# Substitutions in a nanobody against ornithine carbamoyltransferase

The target was ornithine carbamoyltransferase from Variovorax.

Target sequence: MRCKTFTLAMPLRTASPNLCAHLPLSPAESTALAALARRLRQLAQAGALPPLLRGRNIGLLRGSHDGEAPALLVQAARELGAQVATLRWHLSAASAPGEVQHTGRMLGRLYDALVCQGMSPAQVREVGLAAGIPVFDDIAADNHPSARLADALGGEAPPAGNRFFVLQALLVDGLS

Starting nanobody, numbered sequentially along its chain: EVQLVESGGGLVQAGGSLRLSCVASGITIGSSIMAWYRQPPGNERDWVATIMGEHTSYADSVKGRFTVSRDNAKNTLYLQMNSLEPEDTATYYCWDLYYGIWGQGTLVTVSS

Predicted structure:
Amino acid sequence: MRCKTFTLAMPLRTASPNLCAHLPLSPAESTALAALARRLRQLAQAGALPPLLRGRNIGLLRGSHDGEAPALLVQAARELGAQVATLRWHLSAASAPGEVQHTGRMLGRLYDALVCQGMSPAQVREVGLAAGIPVFDDIAADNHPSARLADALGGEAPPAGNRFFVLQALLVDGLS
Amino acid sequence: EVQLVESGGGLVQAGGSLRLSCVASGITIGSSIMAWYRQPPGNERDWVATIMGEHTSYADSVKGRFTVSRDNAKNTLYLQMNSLEPEDTATYYCWDLYYGIWGQGTLVTVSS
Repeated sequence: MRCKTFTLAMPLRTASPNLCAHLPLSPAESTALAALARRLRQLAQAGALPPLLRGRNIGLLRGSHDGEAPALLVQAARELGAQVATLRWHLSAASAPGEVQHTGRMLGRLYDALVCQGMSPAQVREVGLAAGIPVFDDIAADNHPSARLADALGGEAPPAGNRFFVLQALLVDGLS
Repeated sequence: EVQLVESGGGLVQAGGSLRLSCVASGITIGSSIMAWYRQPPGNERDWVATIMGEHTSYADSVKGRFTVSRDNAKNTLYLQMNSLEPEDTATYYCWDLYYGIWGQGTLVTVSS
């Protein structure tokens, strides 16, 4: 499973695709993500942001533990031009053997990425291995480490407005 | 230093074709998200096309006529423009998301 990381000087990419932003972030990753988020904010304010995710399909998997609705995440993705489908995830350790792998493979054929909200780490790992596409683990959660980057972006936008651009930066980096 | 340099613009008759190039230095194009924009005379800069990994996307006004591509060995971004119309007259810029930089532009004039 591979998640892209980047730095201003030399972006590094791992050969294990898929599990993005399962933290903690390194200082270099945090700096690069913040810089990207500020750039997206600047371009959006100037009306110059291209629809970077036009033609991409994102599956939002909502588990039993999801907190506040991920409406900001959905808005962040759609503003970049992505299509977002929301799916309730109900498979568990009690599910029939192989059912998670079968469902995961099907999701990997239907979507360019998955965002998992309110699922256990084991559930996220299992569906990600089966799907073979980028997977974002709980990035819209209030306690996600990238939420602190929203506070650090500066500017006059309220924290929720900055969080919008941090979410966009995570999606862009993970799908690039 | 990071630099983008466009070339390949010129005067062409309607229905003609041009290929624009954007040579990058100081960044690796294959690791970046790149776009083409254009600015018609007296107007705002408009998005034309984006390349992100293997994925490409286009403004509706150019879809089917323009193709963005890159050559990682030459560190060069291309815009192939076919079936050109007078409305395509503009200065064309390449752009990089990660550094937020623009080239200086190359002028395309499409005469009727």

All structures and binding effects described here were computed, and none was measured.

## Candidate 1: S31Y+L97W

For S31Y+L97W, the predicted outcome was a loss of affinity. Binder S31 in CDR1 had made no lasting contact, while L97 in CDR3 lay against target L36 and R39, hydrogen-bonding to R39 through its backbone. The variant could not be placed confidently. Tryptophan may have crowded this helix, but the two effects were not separated.

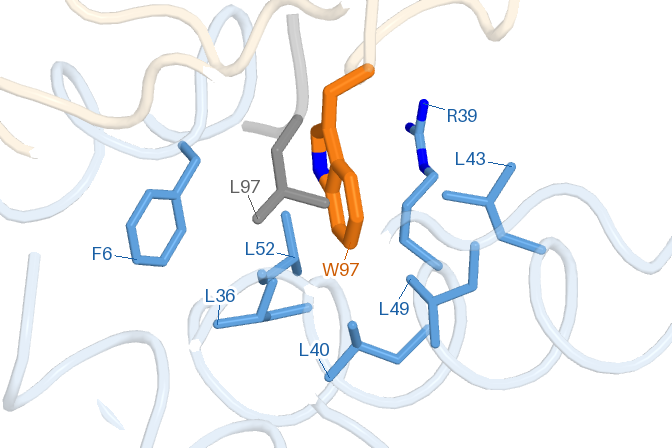
L97W near target L36, R39 and L43, with the old side chain gray, the new one orange and target residues blue. Dashes in these pictures mark polar contacts in a single prediction; the text follows the consensus of the predictions, so the two can differ.

## Candidate 2: Y99K

Y99K was evaluated for its effect on binding, and the prediction was unfavorable. Binder Y99 in CDR3 had only grazed target L8 and R39, yet lysine left no reliable pose. A positive charge may have been unwelcome so near the arginine.

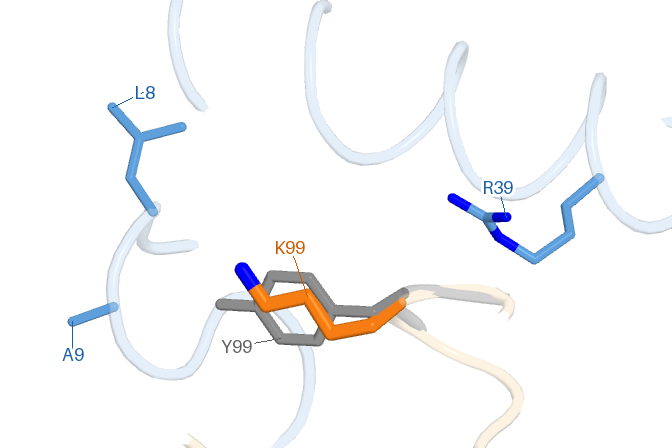
Y99K beside target L8, A9 and R39.

## Candidate 3: Y98R

The Y98R variant was predicted to bind less tightly than the incumbent. Binder Y98 in CDR3 had rested on target L36, with a backbone hydrogen bond to R39. Arginine gave no convincing complex, perhaps because it suited neither the hydrophobic leucine nor the like-charged R39.

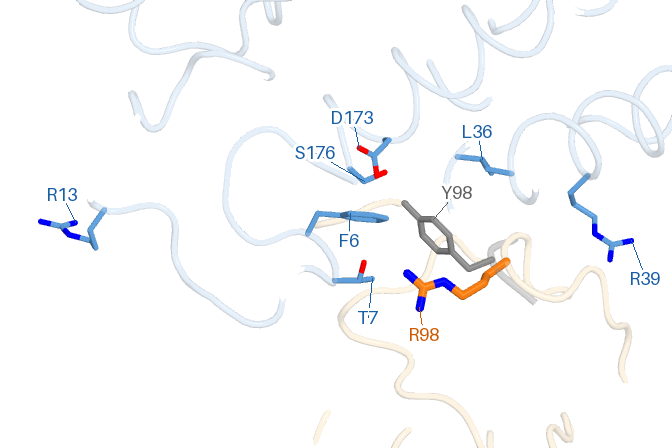
Y98R near target L36, R39 and D173.

## Candidate 4: G100L

G100L compromised predicted affinity. Binder G100 in CDR3 had lightly touched target R39, and the variant's placement was uncertain. Glycine permits backbone angles that leucine resists, so the loop may have been distorted.

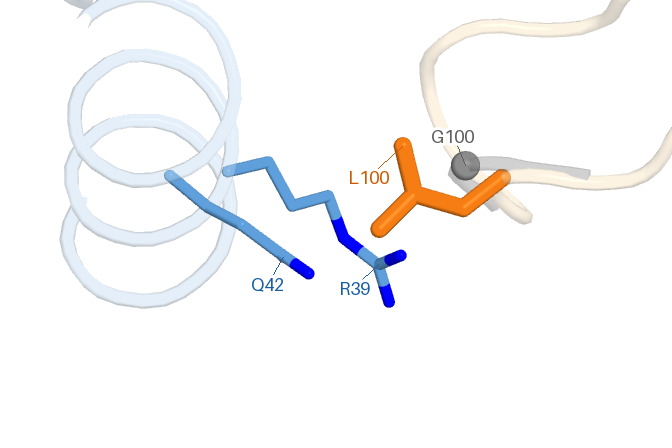
G100L beside target R39 and Q42.

## Candidate 5: Y98L

In modelled binding, the Y98L variant was essentially unchanged, and the incumbent stayed. Leucine gave up the tyrosine's packing on target L36 and backbone bond to R39. Binder I33 lost target S176, while binder L97 traded L36 for L43 and L52, which may have compensated.

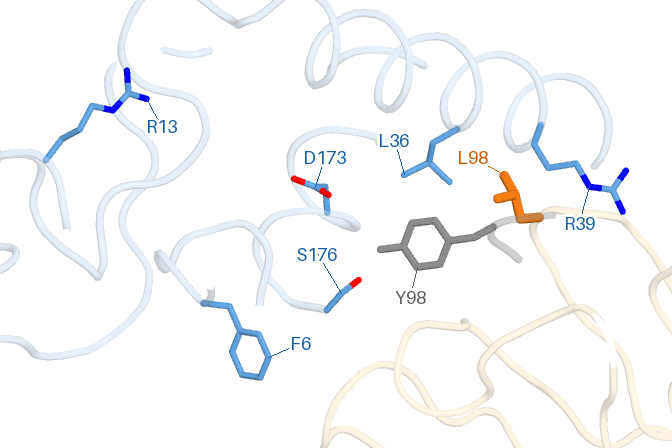
Y98L near target L36, R39 and S176.

## Candidate 6: H55S

For H55S, the predicted outcome was a gain of affinity, and the variant became the incumbent. Binder H55 in CDR2 had hydrogen-bonded to the backbone of target R54 and leaned on G55 and R56, whereas serine merely brushed R56. Binder S57 also lost its packing with R54, and D60 its salt bridge.

Elsewhere, binder Y37 gained packing against target A48, and Y98 a hydrogen bond to target D173. The smaller side chain may have let the nanobody settle into a better overall position.

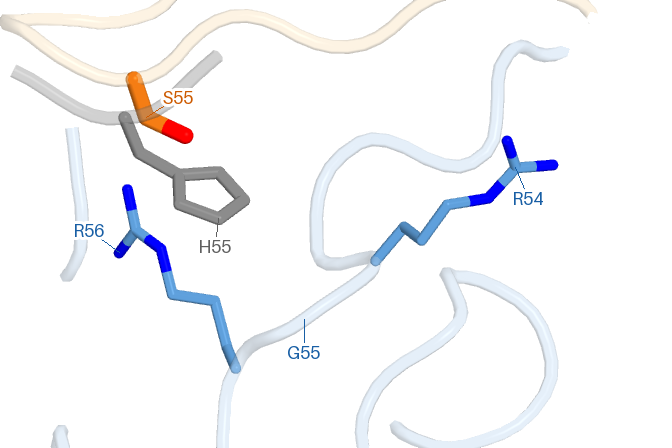
H55S beside target R54, G55 and R56.

## Candidate 7: M52Y+S55Q

When M52Y+S55Q was evaluated, the prediction was strongly unfavorable. In the binder's CDR2, M52 had sat against target L175 and S176, with S55 just reaching R56. No dependable pose emerged. Both side chains grew, so either might have caused crowding.

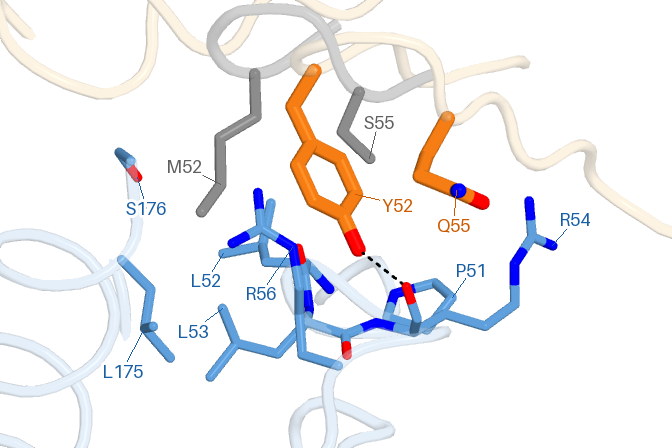
M52Y+S55Q near target R54, R56, L175 and S176.

## Candidate 8: S55R+Y98H

The S55R+Y98H variant was predicted to bind far less tightly than the incumbent, and its position was unresolved. Replacing binder S55 put a positive charge near target R56. Replacing binder Y98 removed a residue that packed against target L36 and hydrogen-bonded to D173. Either change could have been responsible.

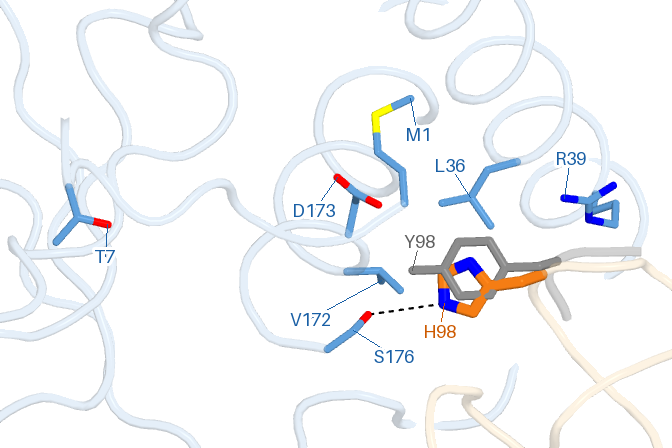
Y98H near target L36, R39 and D173.

## Candidate 9: I29V

I29V severely compromised predicted affinity and left no trustworthy pose. Binder I29 in CDR1 had no stable contact with the target, so the contacts did not explain this result. Isoleucine may have supported the loop from within.

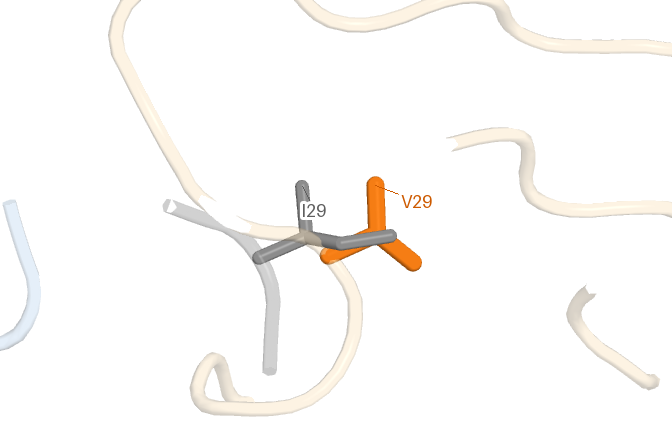
I29V, with no target residue close enough to be drawn.

## Candidate 10: M52L

In modelled binding, the M52L variant was greatly impaired. Binder M52 had met target L175 and S176 at the chain's end, and leucine yielded no credible complex. Both side chains are hydrophobic, which suggested that methionine's flexible, unbranched shape mattered.

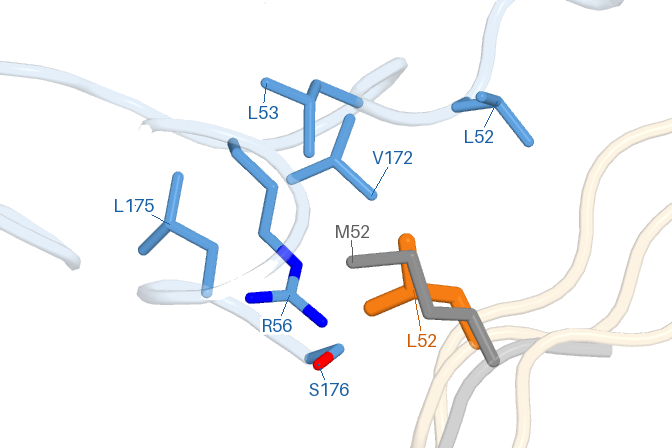
M52L near target L53, V172, L175 and S176.

## Candidate 11: T50L

For T50L, the predicted outcome was a large gain of affinity, and it joined H55S in the incumbent. Binder T50 in CDR2 had scarcely reached target P50 and L52, whereas leucine packed against L52. A longer, nonpolar side chain probably matched this hydrophobic loop better, outweighing the loss of a backbone hydrogen bond between binder Y99 and target R39.

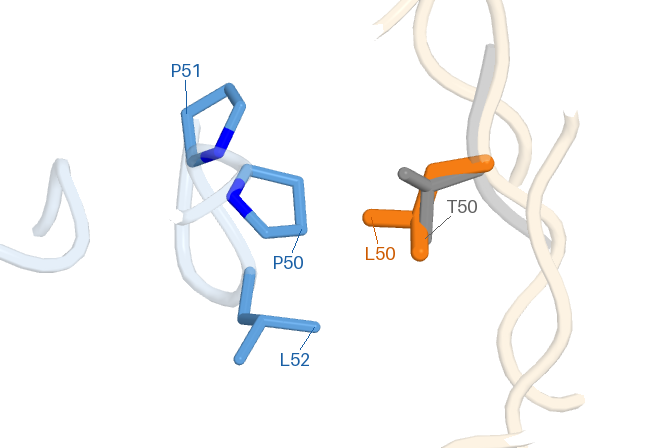
T50L beside target P50, P51 and L52.

## Candidate 12: Y98W

Y98W was evaluated, and the computed effect was strongly unfavorable. Binder Y98 had hydrogen-bonded to target D173 and S176. Tryptophan kept the backbone bond to R39 and lay against L36 and S176, but lost those two polar links. Its bulkier ring may also have fitted the site poorly.

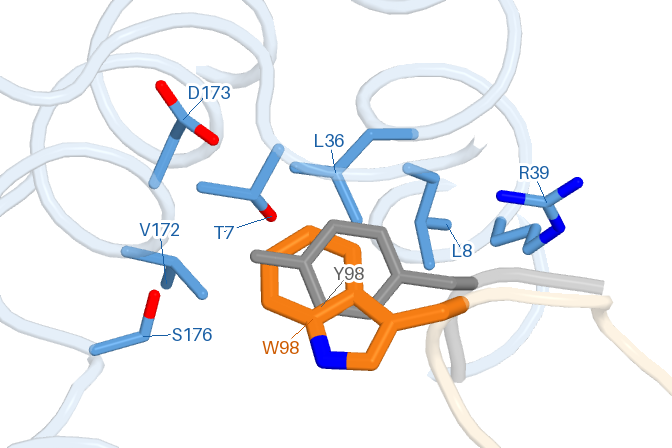
Y98W near target L36, R39, D173 and S176.

## Candidate 13: S57V+W95L

The S57V+W95L variant was predicted to bind more tightly than the incumbent, and both substitutions were carried forward. In CDR2, binder S57 had only skimmed target R54, while valine packed against both P51 and R54. In CDR3, leucine retained little of W95's contact with target L43, but binder framework residue Y37 gained packing there. Added nonpolar contact was a plausible reason, although neither substitution was tested alone.

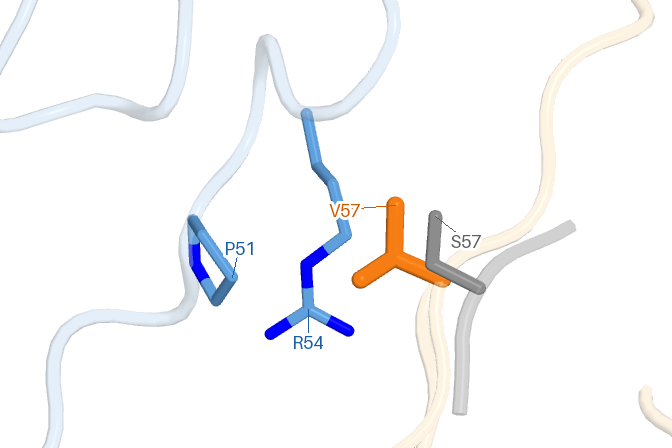
S57V beside target P51 and R54.

## Candidate 14: I33V

I33V left predicted affinity about the same and was not kept. Binder I33 in CDR1 had rested on target S176, while valine made only glancing contact with L52, V172 and S176. New packing between binder L97 and target L40 may have offset the difference.

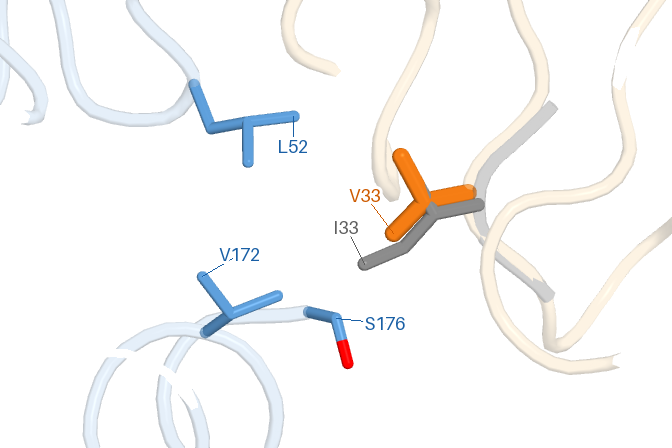
I33V near target L52, V172 and S176.

## Candidate 15: S31Y

In modelled binding, the S31Y variant was about level with the incumbent, which stayed. Binder S31 had no steady partner, whereas tyrosine met target A9 and P11 and formed a backbone hydrogen bond to K4. These extra contacts brought no clear benefit. The result pointed toward L97W as the liability in candidate 1, although the background had since changed.

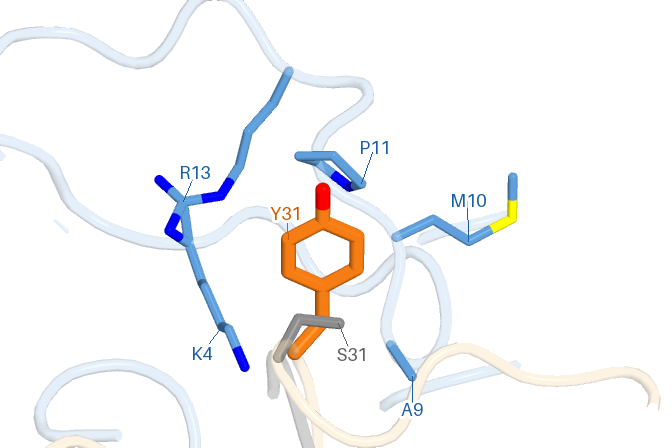
S31Y near target K4, A9 and P11.

## Candidate 16: L97I+Y98F

For L97I+Y98F, the predicted outcome was little change in affinity, and neither was kept. Binder position 97 exchanged packing on target L36 and L52 for a backbone hydrogen bond to R39. Phenylalanine, lacking the hydroxyl, lost the bonds to target D173 and S176, but kept L36 and added L8 and a backbone bond to R39. Binder L95 also gained packing on target L43. These gains and losses apparently balanced.

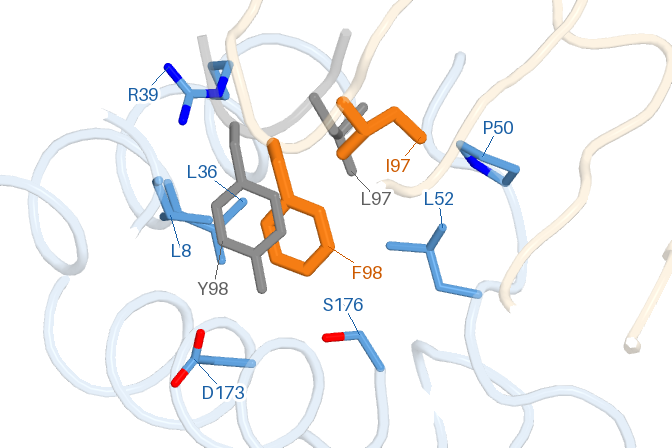
L97I+Y98F near target L36, R39, L52, D173 and S176.

## The final design: T50L+H55S+S57V+W95L

The best design was candidate 13, which had a confidently modelled interface and was predicted to bind far better than the starting nanobody.

Final sequence: EVQLVESGGGLVQAGGSLRLSCVASGITIGSSIMAWYRQPPGNERDWVALIMGESTVYADSVKGRFTVSRDNAKNTLYLQMNSLEPEDTATYYCLDLYYGIWGQGTLVTVSS

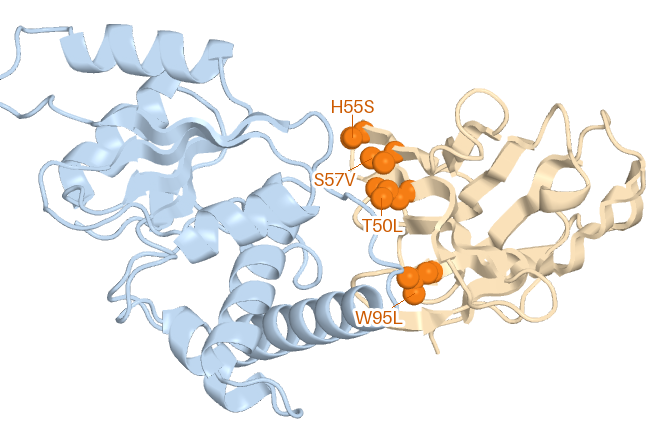
The whole final complex, with the target pale blue, the binder pale orange and the side chains of T50L+H55S+S57V+W95L as orange spheres.

## What this target wanted from a binder

The predictions favored nonpolar coverage of the target loop from A48 to R54. Binder framework aromatics Y37 and W47 supplied it together with aliphatic L50 and V57, and leucine at 50 gave the clearest single gain. Hydrogen bonds joined binder Y37 to the backbone of target A48, and the binder Y58 backbone to target R54. A small serine was preferred at binder position 55, and leucine served at 95 when paired with V57.

Toward the target's helices and chain end, the predictions favored methionine at binder position 52, medium aliphatic side chains at 33 and 97, and tyrosine at 98. Leucine at 98 was tolerated in the starting design, as was phenylalanine later alongside L97I, so the hydroxyl did not appear essential.

The predictions argued against positive charges at binder positions 98 and 99, near target R39, and against tryptophan at 98 and probably 97. They also disfavored leucine in place of G100, and even the conservative-looking I29V and M52L.